# Minibinder design against a bacterial ACT domain-containing protein

The target was a bacterial ACT domain-containing protein, or possibly one domain of it. Its binding site combined exposed strand edges with helical patches rich in hydrophobic residues.

Target sequence: MPKTTQLTLTLESKPGVLAKISQALAGAGVNITAICAAETAGRGKIRMVVSDPARAKEALTAAKLRCGEEPALMVTLEDRPGALARVAEKLAAAKINIKCAYATTGGMGGSTTVVLSVSNVDKAASVLGV

Starting minibinder, 87 residues: SLRRASEAELEELRRRAEELARELGFERVEVVVLPNPNAPIYLVTFRAPGGRRYVVNLQFSDDEDSLARSLRALEEYARFFEALARS

Predicted starting complex, target first:
Amino acid sequence: MPKTTQLTLTLESKPGVLAKISQALAGAGVNITAICAAETAGRGKIRMVVSDPARAKEALTAAKLRCGEEPALMVTLEDRPGALARVAEKLAAAKINIKCAYATTGGMGGSTTVVLSVSNVDKAASVLGV
Amino acid sequence: SLRRASEAELEELRRRAEELARELGFERVEVVVLPNPNAPIYLVTFRAPGGRRYVVNLQFSDDEDSLARSLRALEEYARFFEALARS
């Protein structure tokens, strides 16, 4: 199953929250597979897939940052123009909202891995044939 | 409620993303529009030296401050990613 654990932080309207997140992750030496920052209607979120979620959560908790977990899909696509948009079209036709879409930080020649945070992970997996 | 960006708003988003990439030392930035049932997602990808990618997702709302708020968020997130890329 291409399901993965995604860590989430809701950004509060406080100065320096992003700096705290950045410092906590750097201090813990956490390897970030994929990271996304999102802004929707004034609400900000950080979503990420990391190699060691427990270690990342410990570091964030030590910095007094609340961190949640959500399921997400990790999908490998051809590294061609429009590949992600075509995936988005399939999901939209099935009435599945994308909360966040983001490529992994590292790239591979010929293909791209993306993380999809969606309203219904099981349905999305079925629609995409994964 | 959420909405599609106007052509002028998308052009301004692209311009601002390019400015930030230059200021912060990213090699590239790309803006892609994803279809989505509630409203399109504007996906901004910054590529750091060494090839690492950092992604911002934006959605616009129908209040008059939406573009300004999105551009401020884009800057804050680009600086956050620049700091992560250094570590």

Every structure and binding outcome here was predicted by computation, not measured.

Initially, the binder's third strand paired with target Ala37 and Glu39, its second helix covered the patch around target Leu18 and Ile35, and the loop after its first strand lay near target Ala88 and Ile98. Each mutant was compared with the parent, meaning the best design up to that point. All mutations were in the binder.

## 1. p.Leu2Trp

Leu2, in the binder's N-terminal loop, rested against target Thr40. With p.Leu2Trp, the target was predicted to be held more weakly, and the mutation was dropped. Tryptophan still reached Thr40. Binder Arg53 gained a salt bridge to target Asp79, but contacts with target Ala41, Gly42 and Gly106 disappeared. The bulky ring may have nudged the neighbouring interface.

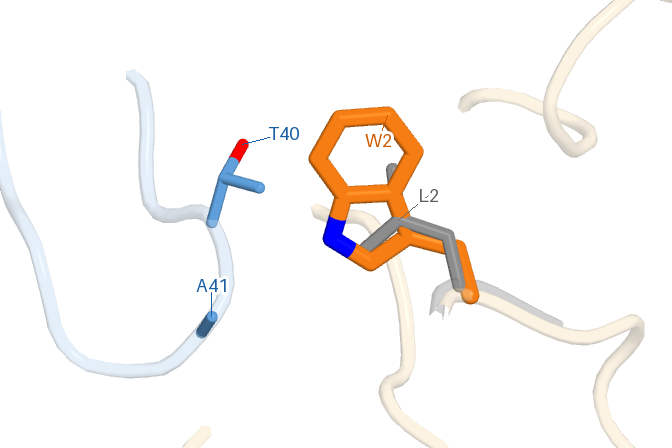
The p.Leu2Trp site, with the old side chain gray, the new one orange, and target Thr40 and Ala41 blue. These views use one predicted model apiece and draw its polar contacts as dashes; a bond that most other predictions lack is treated as absent in the text.

## 2. p.Pro35Val + p.Phe80Ser

Loop residue Pro35 touched target Ala88 and Glu89, while Phe80, on the second helix, covered target Leu18, Ile21, Ser22, Ile35 and Ile46. Following these mutations, the modelled complex was less stable, so the parent stayed. Valine kept proline's partners, but serine reached only Leu18. Uncovering the hydrophobic patch was a plausible cause, although neither mutation was tested alone.

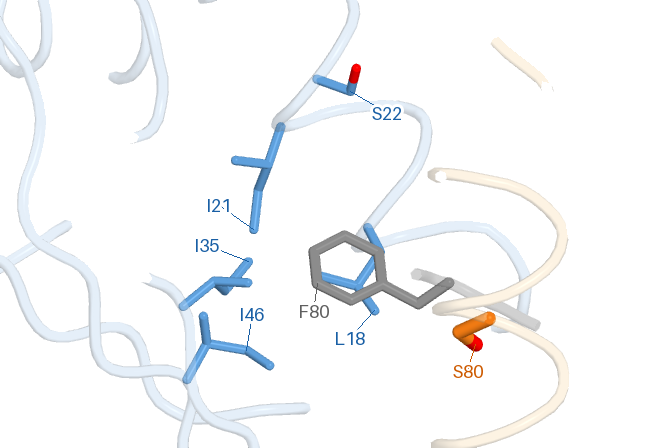
The p.Phe80Ser site with target Leu18, Ile21, Ser22, Ile35 and Ile46.

## 3. p.Arg53Ala

Arg53, on the third strand, lay against target Ala103 and Thr105 and hydrogen-bonded to the backbone from Thr104 to Gly106. The mutant ended up with worse predicted binding and was discarded. Alanine only grazed Ala103 and Thr104. New bonds to the backbone of target Ile32 and Ile35 apparently could not replace arginine's long, hydrogen-donating side chain.

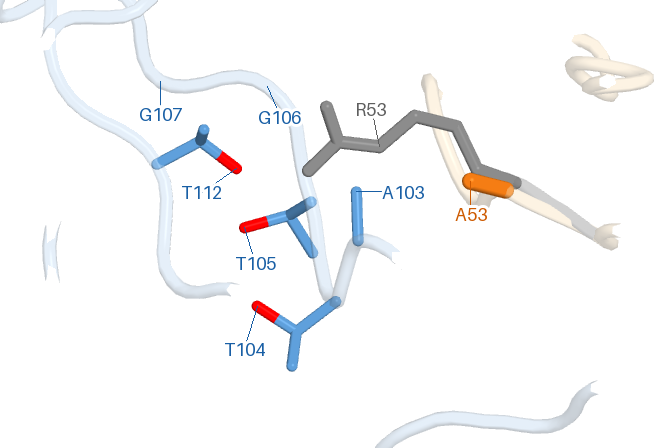
The p.Arg53Ala site with target Ala103 to Gly107 and Thr112.

## 4. p.Leu34Ile + p.Phe80Tyr

Leu34, on the first strand, touched target Leu84, Ala85 and Ala88, and Phe80 covered the Leu18 patch. Introducing the pair sharply lowered predicted binding, and both were dropped. Isoleucine reached only target Leu84. Tyrosine hydrogen-bonded to target Ser22 but otherwise touched only Leu18. Altered branching and an added hydroxyl could each have spoiled a close hydrophobic fit.

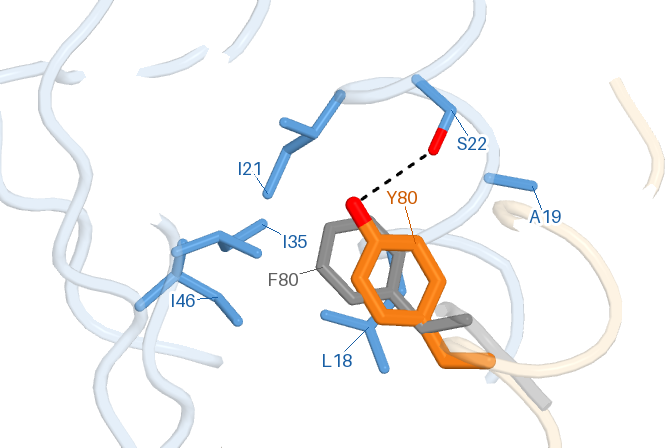
The p.Phe80Tyr site with target Leu18, Ile21, Ser22, Ile35 and Ile46.

## 5. p.Asn38Gln

Loop residue Asn38 lay against target Asn97 and bonded to it through its own backbone. With p.Asn38Gln, the target was expected to be held about equally tightly, and the parent remained. Glutamine lost the close packing but kept the hydrogen bond, suggesting that this side chain contributed little.

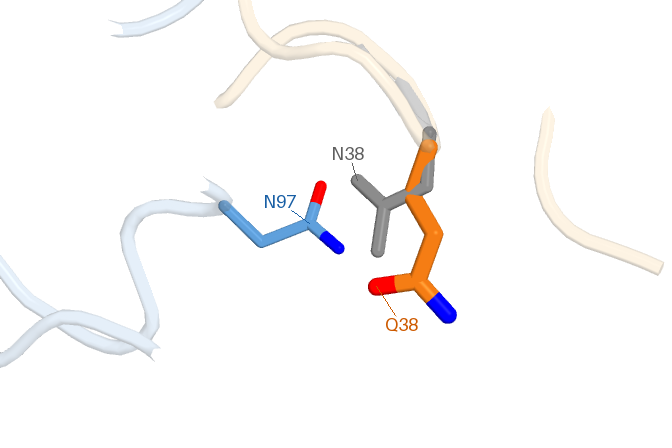
The p.Asn38Gln site with target Asn97.

## 6. p.Ser61Arg

Ser61, in the loop after the third strand, touched target Ala41. Following p.Ser61Arg, the computed complex was less stable, and the mutation was left behind. Arginine still met Ala41, but binder Arg69 lost target Gly42. Extra bulk or positive charge may have disturbed this corner.

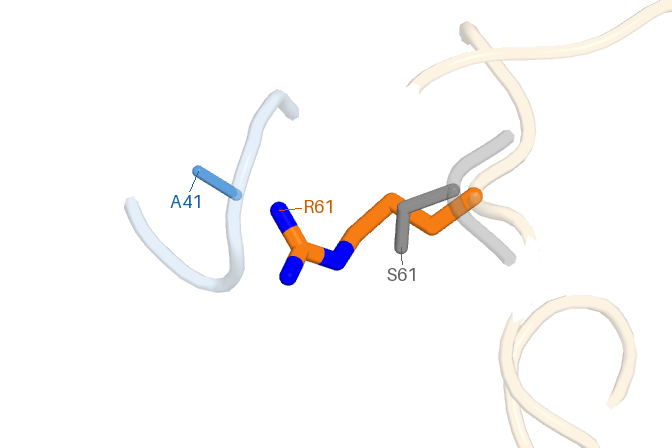
The p.Ser61Arg site with target Ala41.

## 7. p.Arg52Tyr + p.Leu84Ser

Arg52, on the third strand, touched target Thr105, and binder Leu84, late in the second helix, met target Ser22 and Ile32. The mutant was predicted to bind about as well as the parent, which was retained. Neither new residue made a lasting contact, and the binder sat differently on the target. The contacts did not explain why the prediction held up.

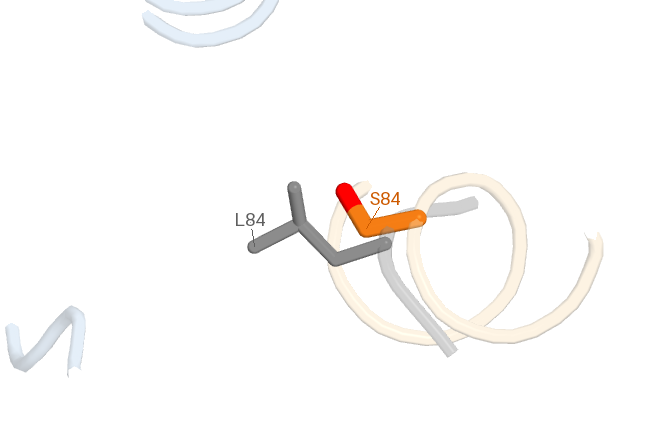
The p.Leu84Ser site, with the parent laid onto the mutant's pose and no target residue close enough to draw.

## 8. p.Asn36Gln + p.Phe80Tyr

Loop residue Asn36 lay against target Ile98 and hydrogen-bonded to its backbone, while Phe80 occupied the Leu18 patch. Introducing both greatly lowered predicted binding, so neither was kept. The binder could not be placed reliably, leaving its new contacts unknown. Both mutants with Tyr80 fared badly, which cast suspicion on the hydroxyl without isolating it.

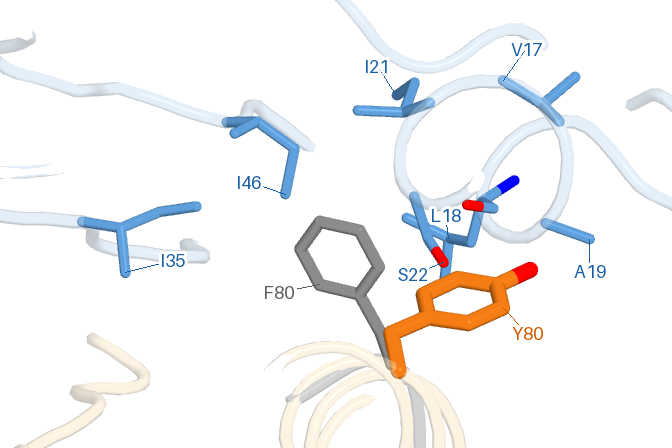
The p.Phe80Tyr site, laid onto the parent's pose, with target Leu18, Ile21, Ser22, Ile35 and Ile46.

## 9. p.Ser61Asp + p.Leu84Ser

Ser61 touched target Ala41, and binder Leu84 met target Ser22 and Ile32. With this pair, the target was predicted to be held more tightly, and the mutant became the parent. Aspartate only brushed Ala41, serine had no lasting partner, and binder Asn38 and Phe80 lost contacts, so the contacts did not explain the gain. Position 61 may have preferred negative charge, consistent with mutant 6, but aspartate was never tested alone.

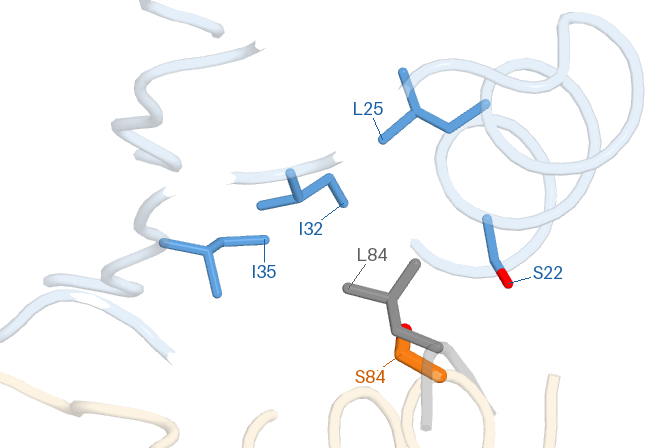
The p.Leu84Ser site with target Ser22, Leu25, Ile32 and Ile35.

## 10. p.Arg52Ser + p.Arg53Tyr

In this parent, Arg52 grazed target Thr105, while Arg53 touched Ala103 and bonded to the Thr104 to Gly106 backbone. Following the mutations, the modelled complex was far less stable, and both were dropped. The binder shifted, leaving serine without a lasting contact and tyrosine against target Ala38. Binder Gln59 also lost its strand pairing with target Glu39. Removing both arginines probably released an anchor for the strand.

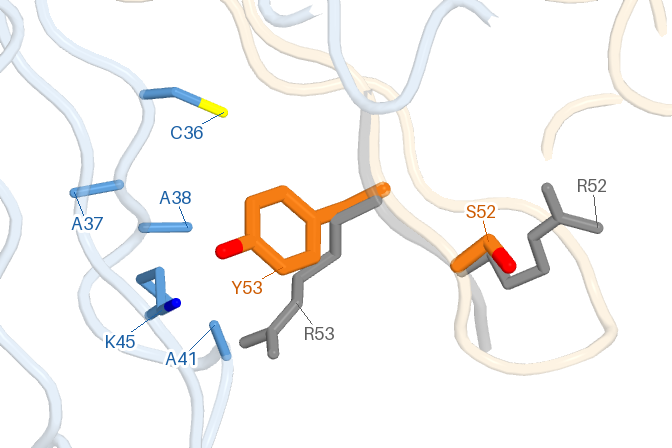
The p.Arg52Ser + p.Arg53Tyr sites, with the parent laid onto the mutant's pose, and target Cys36, Ala37, Ala38, Ala41 and Lys45.

## 11. p.Val55Asn

Val55, on the third strand, paired with the backbone of target Ala37 and touched Tyr102. The mutant ended up with better predicted binding and became the parent. Asparagine kept those contacts, extended the pairing to target Ile35, touched Cys36, and added hydrogen bonds to the backbones of Ile35 and Ala103. Its amide apparently bridged two target strands as valine could not, outweighing a lost contact between binder Leu43 and target Ala101.

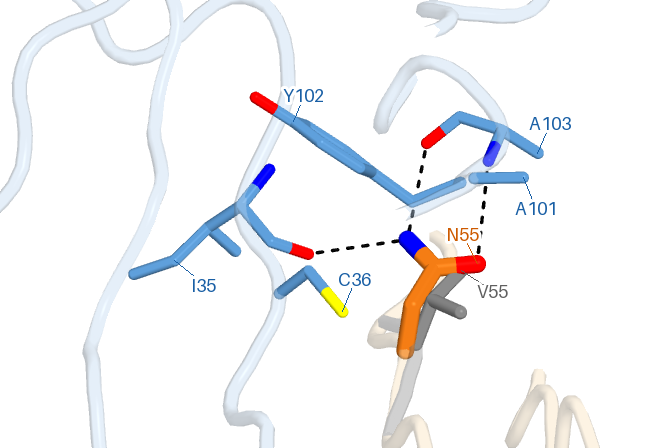
The p.Val55Asn site with target Ile35, Cys36, Ala101, Tyr102 and Ala103.

## 12. p.Arg53His + p.Asn55Ala

Arg53 bonded to the target's Thr104 to Gly106 loop, and Asn55 bridged target Ile35 and Ala103. Introducing this pair lowered predicted binding substantially, so the parent stayed. Histidine only touched Ala103. Alanine kept target Cys36, Tyr102 and the Ala37 pairing, but lost the bridge. The combined loss of hydrogen bonds was the likely cause.

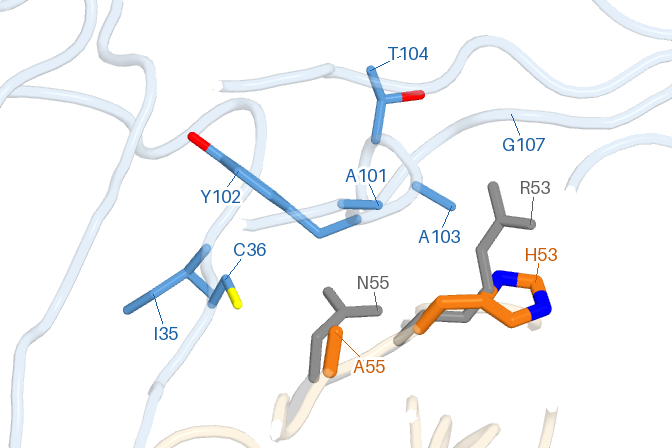
The p.Arg53His + p.Asn55Ala sites with target Ile35, Cys36, Tyr102, Ala103 and Thr104.

## 13. p.Arg53Asn + p.Asn57Thr

Arg53 held the same target loop. Asn57, further along the strand, paired with target Ala37 and Glu39, touched Cys36, Ala38 and Cys100, and bonded to the Ala101 backbone. With both replaced, the target was expected to be held more weakly, and neither mutation was kept. Asn53 only touched Ala103, while threonine kept the pairing and Ala38 but lost the rest. Both side chains may have been too short to reach the backbone partners.

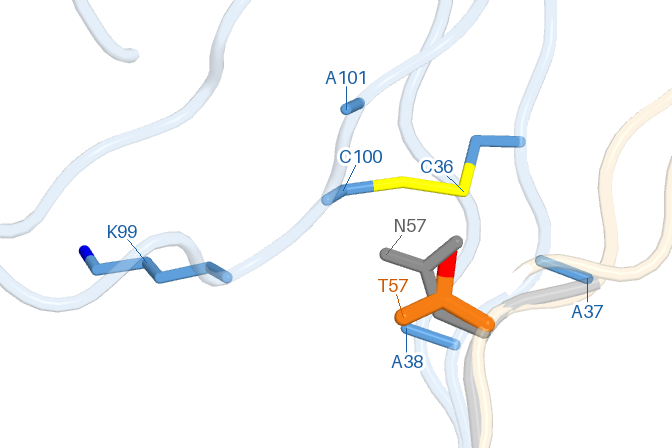
The p.Asn57Thr site with target Cys36, Ala37, Ala38, Cys100 and Ala101.

## 14. p.Ser70Asn + p.Ser84Leu

On the second helix, Ser70 had no lasting target contact and Ser84 only brushed target Ser22. Following these mutations, the computed complex was more stable, and the mutant became the parent. Asn70 grazed target Glu39, and the restored leucine settled against target Leu25 and Ile32. Binder Asn36 also gained a hydrogen bond to target Asn97. Hydrophobic burial may have helped, but leucine was not tested alone, and mutants 7 and 9 had tolerated its absence.

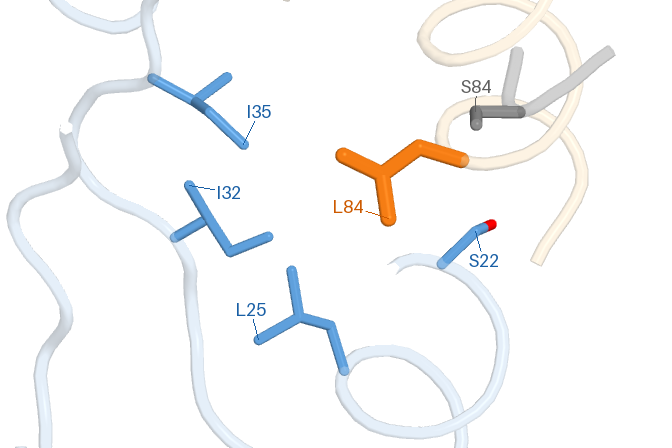
The p.Ser84Leu site with target Ser22, Leu25, Ile32 and Ile35.

## 15. p.Arg52Glu

Arg52 rested against target Thr105. The mutant ended up with far worse predicted binding and was discarded. Glutamate found no lasting partner, and the binder adopted another pose. Mutant 7 had lost the same contact without a clear penalty, so the negative charge was the likelier problem.

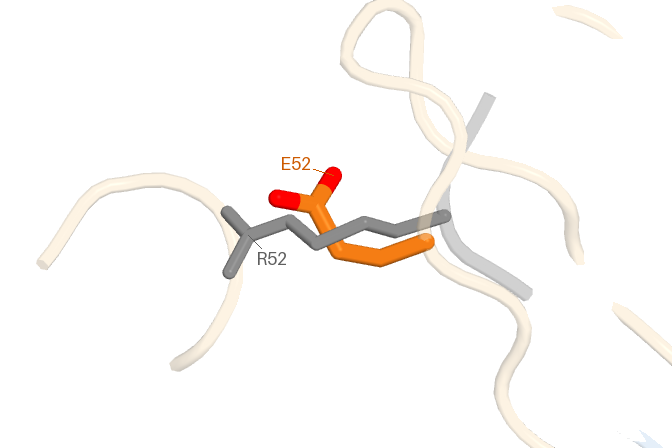
The p.Arg52Glu site, with the parent laid onto the mutant's pose and no target residue close enough to draw.

## 16. p.Leu2His + p.Tyr77Val

Leu2 touched target Thr40. Tyr77, on the second helix, lay against target Leu11, Leu18 and Ala37 and hydrogen-bonded to Glu39. Introducing the pair greatly lowered predicted binding, and both were dropped. Neither replacement kept a lasting contact, and binder Gln59 lost its bond to target Thr40. Valine lacked tyrosine's reach and hydroxyl, a plausible cause, though histidine may have contributed.

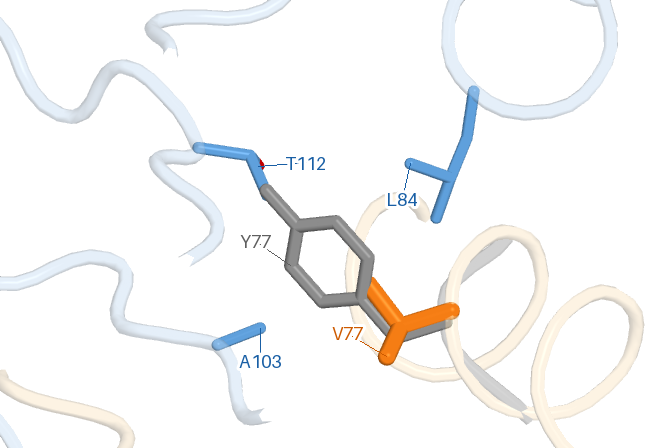
The p.Tyr77Val site, with the parent laid onto the mutant's pose, and target Leu84, Ala103 and Thr112.

## The final design and what the target favored

The best design was mutant 14, carrying p.Val55Asn + p.Ser61Asp + p.Ser70Asn relative to the start. Its predicted binding was far better than the starting design's, and its interface was modelled with confidence.

Final sequence: SLRRASEAELEELRRRAEELARELGFERVEVVVLPNPNAPIYLVTFRAPGGRRYNVNLQFDDDEDSLARNLRALEEYARFFEALARS

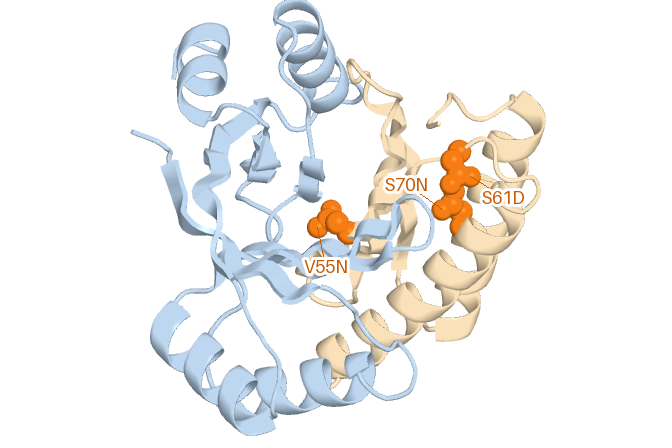
The final complex, with the target pale blue, the binder pale orange, and side chains differing from the start as orange spheres.

The predictions favored a binder strand paired with target Ile35, Ala37 and Glu39, with polar side chains reaching further target backbone. Asn55, the only gain traced to a single mutation, bridged target Ile35 and Ala103. Asn57 bonded to target Ala101, and Arg53 to target Thr104 and Thr112.

They also favored large helix side chains on the hydrophobic patch: Tyr77, Phe80 and Phe81 around target Leu18, Ile35 and Ala37, and less certainly binder Leu84 against target Leu25 and Ile32. Binder Leu34 to Pro37 held the region around target Ala88 and Ile98, while position 38 tolerated glutamine.

The predictions argued against tryptophan at binder position 2, glutamate at 52, arginine at 61, and replacing Arg53. On evidence from paired mutations only, they also disfavored shrinking Tyr77 or making Phe80 more polar.